User: How does this antibody Fv sit on the Lachnospiraceae ribosomal processing cysteine protease Prp?

Target: MPSVVFLYSERSETGMIHVKIRPDGLSVDGHAGAGPYGHDIVCAAVSALTFTLEAALRELSQDGIESCTEPAGHVSVKWQKLSDTGRAYVDAWFLGICMVANSYNCITFV

Starting design: VH: QVQLQESGGGLVNLGGSMTLSCVASGFYFQYYMMSWVRQTPEKTLELVAAIEPLEGGPYYPDTLKGRVTISRDNAKKTLYLQMSSLNFEDTALYYCARLGPIYGEMQYWGQGTTVTVSS VL: DIELTQSPPSLPVSLGDQVSISCRSSQSLEDENGISLLHWYLQKPGQSPKLVIYKVDDRYSGVPDRFSGSGSGTDFTLKISRVAAEDLGLYFCSQVTEESLTFGSGTKLEIK

This is the structural model for those sequences.
Amino acid sequence: MPSVVFLYSERSETGMIHVKIRPDGLSVDGHAGAGPYGHDIVCAAVSALTFTLEAALRELSQDGIESCTEPAGHVSVKWQKLSDTGRAYVDAWFLGICMVANSYNCITFV
Amino acid sequence: QVQLQESGGGLVNLGGSMTLSCVASGFYFQYYMMSWVRQTPEKTLELVAAIEPLEGGPYYPDTLKGRVTISRDNAKKTLYLQMSSLNFEDTALYYCARLGPIYGEMQYWGQGTTVTVSS
Amino acid sequence: DIELTQSPPSLPVSLGDQVSISCRSSQSLEDENGISLLHWYLQKPGQSPKLVIYKVDDRYSGVPDRFSGSGSGTDFTLKISRVAAEDLGLYFCSQVTEESLTFGSGTKLEIK
């Protein structure tokens, strides 16, 4: 199934952290508990990227967002429409996620 | 400056095979979804293939499955398209394009390389 | 695959005209949250296509505000309020869904 949002298939290497990207939001799941080598470092990196994105969208580009950090190990950010600046922040977040995924085998795109 | 440069086009016989290349510069190539899009002599645009970032998987339209292979060499910042069993409908200008990560819009296109299938 | 039919296929204009280009899809482009990934490209003579509008109504960086997009479901429109010489060329809509990524049939904007 072809689309940038929908082409990220579960054919990727197995990982403990699931990242989902949609046109109206993103979510990260599974960064709690034990995992393969580097899991804790990846959880910290992904959390830092995601909370920084939430803050940037809310405070720097002032985009309307909804976020949720429940249950434990889950973070989601949703939006209706992004400003040009907010779009750039989400693009930067995605690049950061890819950089971590390139270094550690702990992330699966779903 | 983002740059995409296609090569490898030319004249090819009916039923033949060829490989196109696209060299990228000015961005971290490995982190972007990339695609091949062709434009027929009638100016119709058609997605030929796409490939996920990193070591991700390919996508092919149903009409082209089995005849085309997209691949990437992230170390060389190069995108490839292999085509086999070429027919006259494959005559086109072939573009390499970089997709945006959230919406799949093609913000950057190369200049294209022409494939002409002859008898 | 989802077909995108553009109309008209050719649109002769005078500079300064207001014009509209239609793109109709064979099925709804809305995802489960009502979002359509419908993009517009302009290919000027002798050039590669360039992004104009993405996600129905968002102008790409550097695109003049005389360009606007609208629509939903199966019917989408690109409007140009005052056609300039640099706006002439071949316009394509494009859609991105879980099923496919396809391009419209094309609309040629040319001087009458």

Expert: All structures and binding effects here are computed, not measured. Numbering is sequential along each chain; binder residues are marked heavy or light, and the rest are the target's. The heavy loops cover a largely hydrophobic helical face from Arg87 to Asn102 and reach Leu7. The light chain meets Arg22, Pro23, Asp24 and Lys81.

User: What does heavy p.Tyr31Ile/light p.Val96Pro do?

Expert: Heavy Tyr31 lies against Leu95, Cys98, Met99 and Asn102, and light Val96 against Ser3. The design ranks lower. Isoleucine keeps only Leu95, and proline grazes Ser3 and Val4. Lost coverage probably matters, though either edit could be responsible.

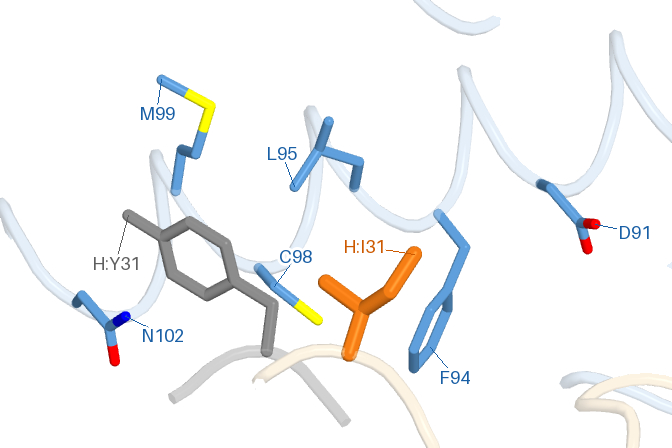
Heavy p.Tyr31Ile near Leu95 and Met99, with the old side chain gray, the new orange and target residues blue. Only one of the repeated predictions is pictured each time, with dashes for its possible hydrogen bonds; the text goes by what most predictions agree on, which may be fewer bonds.

User: And heavy p.Leu54Ser/light p.Asn33His?

Expert: Heavy Leu54 touches Asn102, and light Asn33 hydrogen-bonds to Asp24. Predicted binding is essentially unchanged. Serine has no lasting contact, while histidine bonds to both Arg22 and Asp24, so loss and gain may cancel.

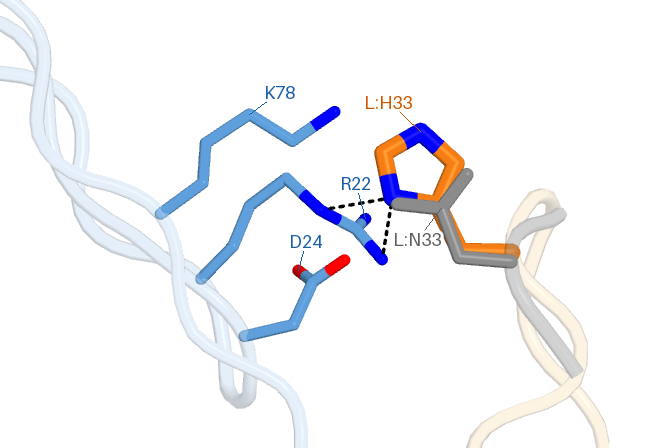
Light p.Asn33His near Arg22 and Asp24.

User: What about heavy p.Tyr31Asp?

Expert: Replacing the ring spanning Leu95 to Asn102 this way is predicted to weaken binding greatly. Aspartate retains Leu95 and Cys98, but its charge probably suits these nonpolar neighbors poorly.

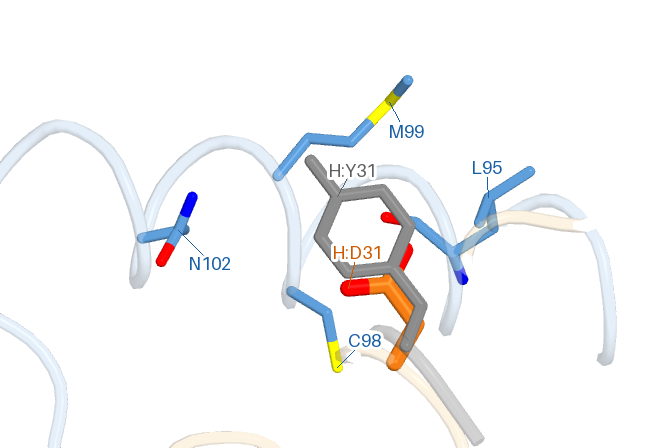
Heavy p.Tyr31Asp near Leu95 and Cys98.

User: How does light p.Tyr54Ile/p.Val96His fare?

Expert: Light Tyr54, in the framework, brushes Asp84 and Arg87; light Val96 touches Ser3. The design ranks about level. Isoleucine meets Arg87 and histidine adds Phe6, but heavy Glu105 loses its Arg87 salt bridge, possibly offsetting them.

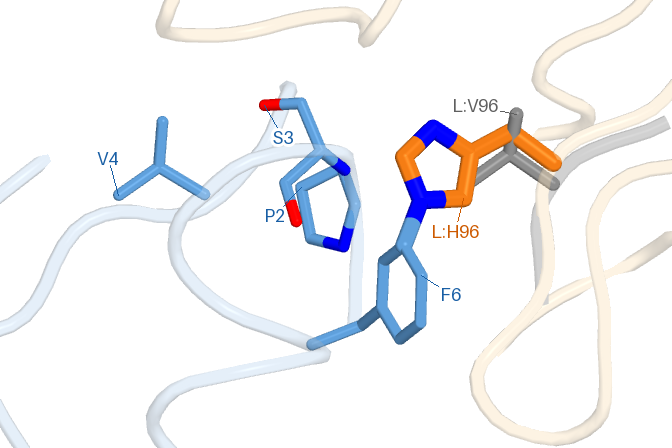
Light p.Val96His near Ser3 and Phe6.

User: And heavy p.Tyr31Trp?

Expert: The tyrosine reaches along the helix to Asn102. Tryptophan is inferior by the score. It holds just Leu95 and Met99, and heavy Tyr28 loses Met99, suggesting that shape matters beyond aromaticity.

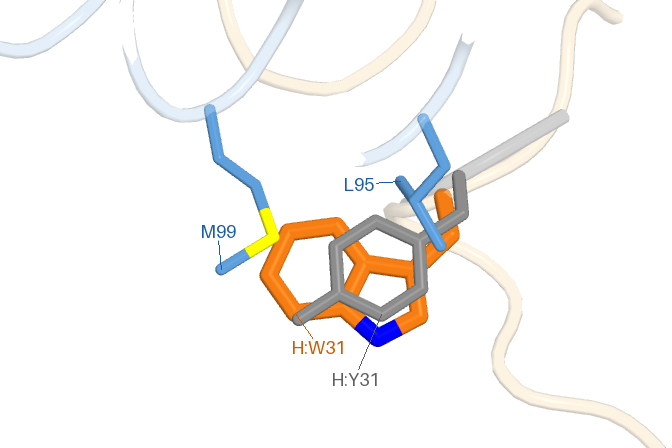
Heavy p.Tyr31Trp near Leu95 and Met99, with the old binder overlaid on the new pose.

User: What happens with heavy p.Tyr31Asn/p.Glu105Ser?

Expert: Heavy Tyr31 covers the helix, and heavy Glu105 pairs with Arg87. Predicted binding is sharply reduced. No reliable pose emerges, so removing both ring and charge is only a plausible cause.

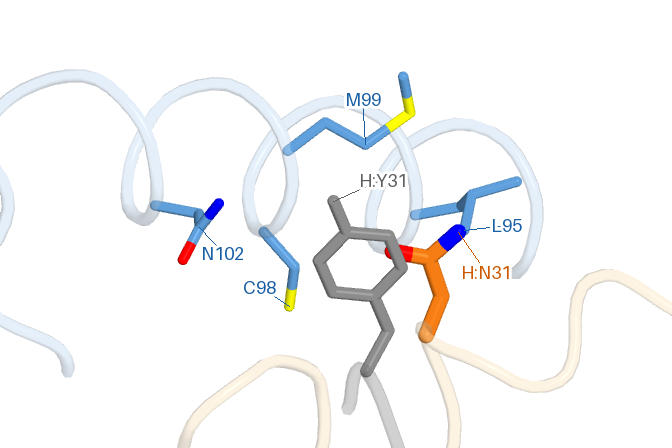
Heavy p.Tyr31Asn with Leu95, Cys98, Met99 and Asn102.

User: And heavy p.Ile102Ser/light p.Leu37Lys?

Expert: Heavy Ile102 rests on Val90, and light Leu37 on Pro23. The pair is computed to be highly unfavorable. The binder cannot be placed with confidence, perhaps because polar groups replace hydrophobic supports.

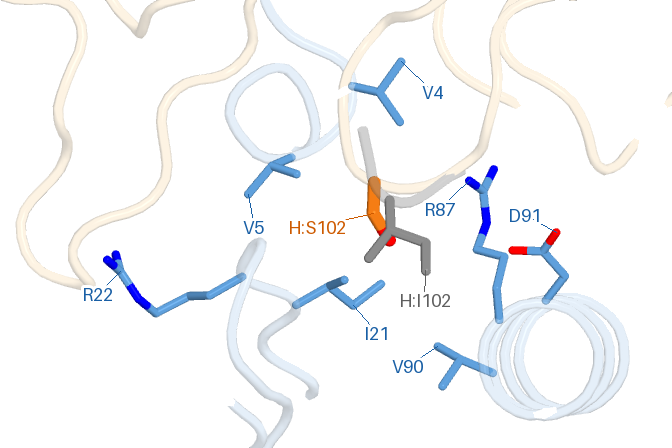
Heavy p.Ile102Ser near Ile21 and Val90, with the variant overlaid on the earlier pose.

User: What about heavy p.Pro53Ser/light p.Asp31Asn?

Expert: Heavy Pro53 touches Phe94, and light Asp31 forms a salt bridge with Arg22. This design ranks lower. Both replacements merely skim the target, and light Glu32 also loses Arg22. Lost packing, lost charge pairing or both could explain it.

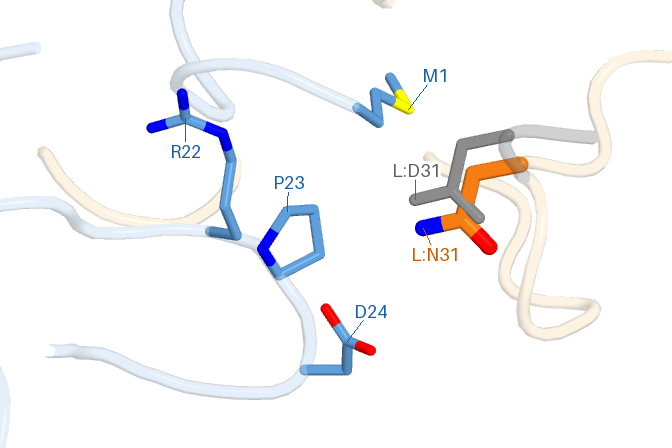
Light p.Asp31Asn near Arg22, Pro23 and Asp24.

User: And light p.Glu98Gly?

Expert: Light Glu98 leans on Met1. Predicted binding stays about the same. Glycine only grazes Phe6, so the Met1 contact seems dispensable.

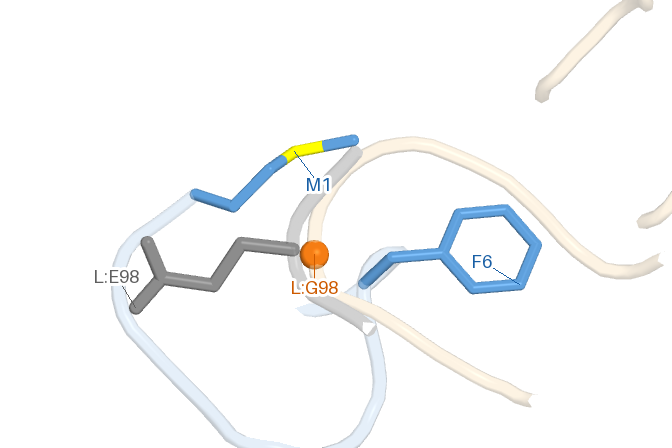
Light p.Glu98Gly near Met1 and Phe6.

User: How does heavy p.Leu54Ala/p.Tyr59Leu do?

Expert: Heavy Leu54 meets Asn102, and heavy Tyr59 meets Leu7. The edits are predicted to weaken binding. Alanine makes no stable contact, and leucine touches Pro2 instead. Since serine at heavy 54 was tolerated in another pair, losing Leu7 is the likelier cause.

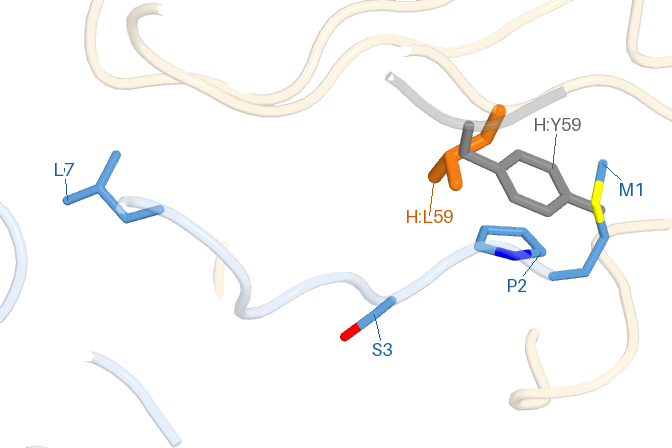
Heavy p.Tyr59Leu near Pro2 and Leu7.

User: And heavy p.Tyr32Leu?

Expert: Heavy Tyr32 sits against Leu95. Predicted binding is reduced. Leucine loses that contact, probably for lack of reach. The start remains the best design so far.

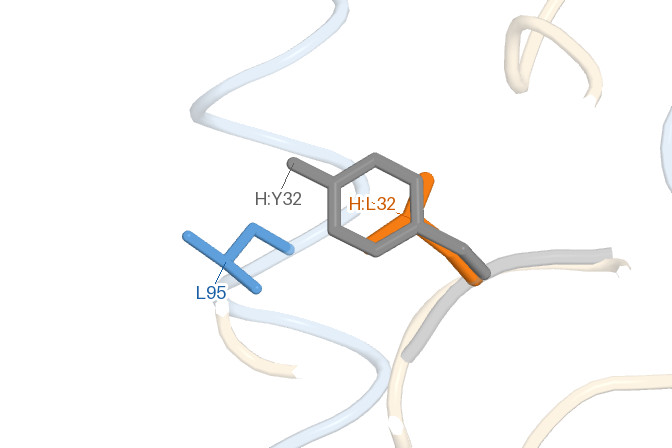
Heavy p.Tyr32Leu near Leu95.

User: What about heavy p.Glu52Gln/light p.Asp58Asn?

Expert: Heavy Glu52 touches Leu7 and Tyr8 and hydrogen-bonds to the Tyr8 and Ser9 backbone; light Asp58 pairs with Lys81. This ranks higher and becomes the best design so far. Glutamine keeps the packing without those bonds, asparagine brushes Lys81 and Leu82, and light Tyr54 gains a hydrogen bond to Asp84. These contacts do not clearly explain the gain.

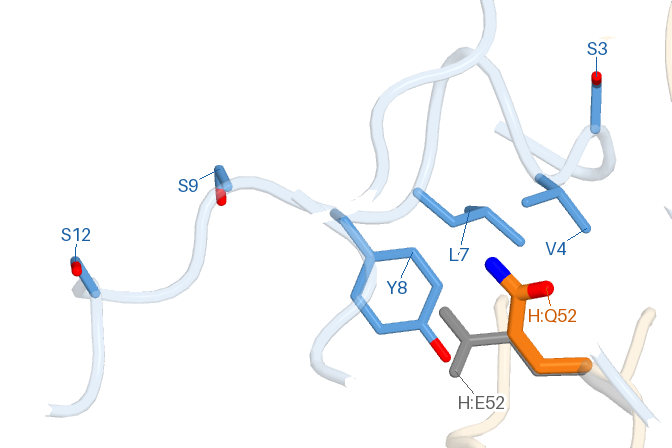
Heavy p.Glu52Gln near Leu7, Tyr8 and Ser9.

User: And heavy p.Gln52Glu/p.Pro101Tyr?

Expert: Heavy Gln52 touches Leu7 and Tyr8, and heavy Pro101 touches Asp91 and Phe94. The result roughly ties the best design so far and is not kept. Those contacts persist and tyrosine adds Leu95, a benefit that restoring glutamate might mask.

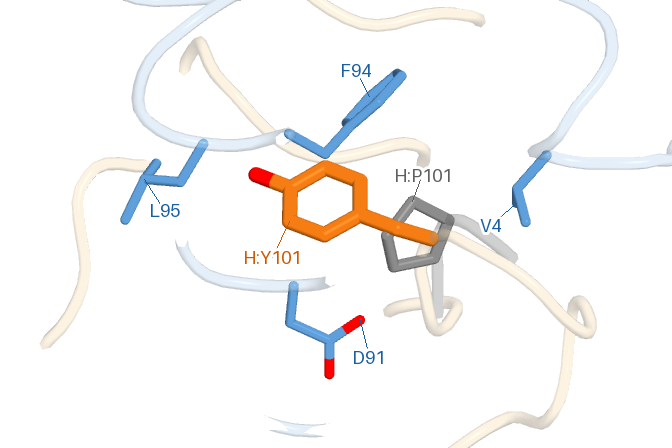
Heavy p.Pro101Tyr near Asp91, Phe94 and Leu95.

User: What does heavy p.Pro53Phe/p.Glu105Asp do?

Expert: Heavy Pro53 meets Phe94, and heavy Glu105 pairs with Arg87. The design is superior by the score, and both edits carry forward. Phenylalanine spans Phe94, Cys98 and Phe109, while aspartate preserves the salt bridge. Broader hydrophobic packing is a likely reason, though neither edit is isolated.

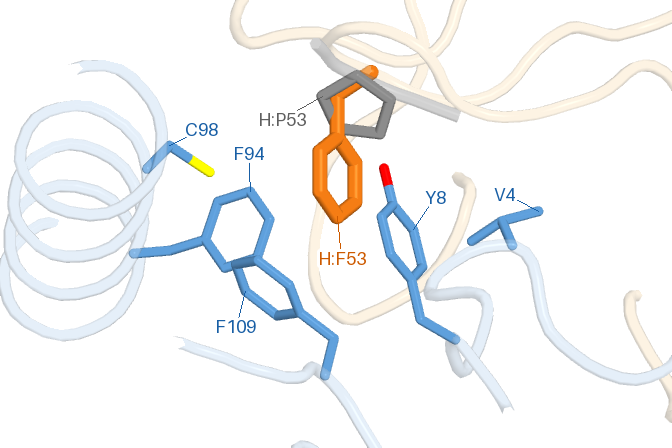
Heavy p.Pro53Phe near Phe94, Cys98 and Phe109.

User: And heavy p.Pro101Phe?

Expert: Heavy Pro101 lies against Asp91 and Phe94. Predicted binding is improved, and the edit stays. Phenylalanine adds Leu95, and heavy Tyr31 gains a hydrogen bond to Asn102. The ring probably buries more nonpolar surface. Tyrosine reached the same residues without a gain, which could reflect its hydroxyl, its companion edit or the different background.

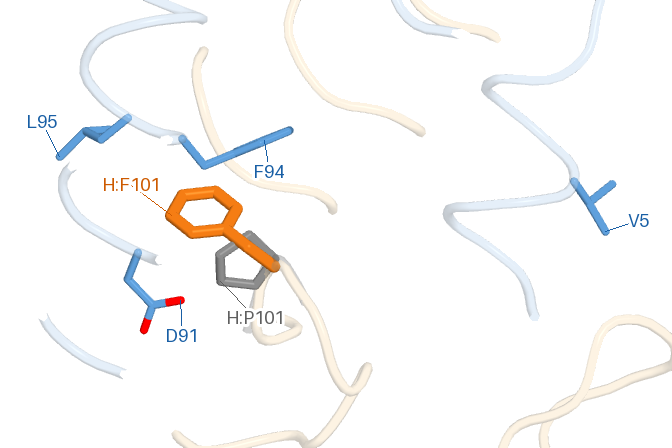
Heavy p.Pro101Phe near Asp91, Phe94 and Leu95.

User: Which design is best overall?

Expert: The one carrying heavy p.Glu52Gln/p.Pro53Phe/p.Pro101Phe/p.Glu105Asp and light p.Asp58Asn ranks far higher than the start, with a confidently predicted interface.

Final design: VH: QVQLQESGGGLVNLGGSMTLSCVASGFYFQYYMMSWVRQTPEKTLELVAAIQFLEGGPYYPDTLKGRVTISRDNAKKTLYLQMSSLNFEDTALYYCARLGFIYGDMQYWGQGTTVTVSS VL: DIELTQSPPSLPVSLGDQVSISCRSSQSLEDENGISLLHWYLQKPGQSPKLVIYKVDNRYSGVPDRFSGSGSGTDFTLKISRVAAEDLGLYFCSQVTEESLTFGSGTKLEIK

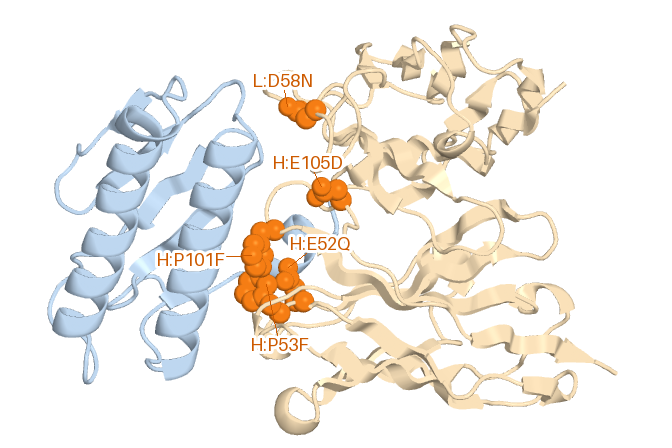
The final complex, with the target pale blue, the binder pale orange and changed side chains as orange spheres.

User: What does this target want from a binder?

Expert: The predictions favor aromatic rings over the helical face around Phe94, Leu95 and Cys98: tyrosine at heavy 31 and 32, and phenylalanine at heavy 101 and probably 53. Paired edits suggest keeping hydrophobic side chains at heavy 102 and light 37, tyrosine at heavy 59, and acids at light 31 and heavy 105 facing Arg22 and Arg87. Neutral amides at heavy 52 and light 58 are favored together, while light 98 tolerates glycine. The predictions argue against smaller, acidic or bulkier replacements for heavy Tyr31, and against stripping the hydrophobic contacts with Val90 and Pro23 together.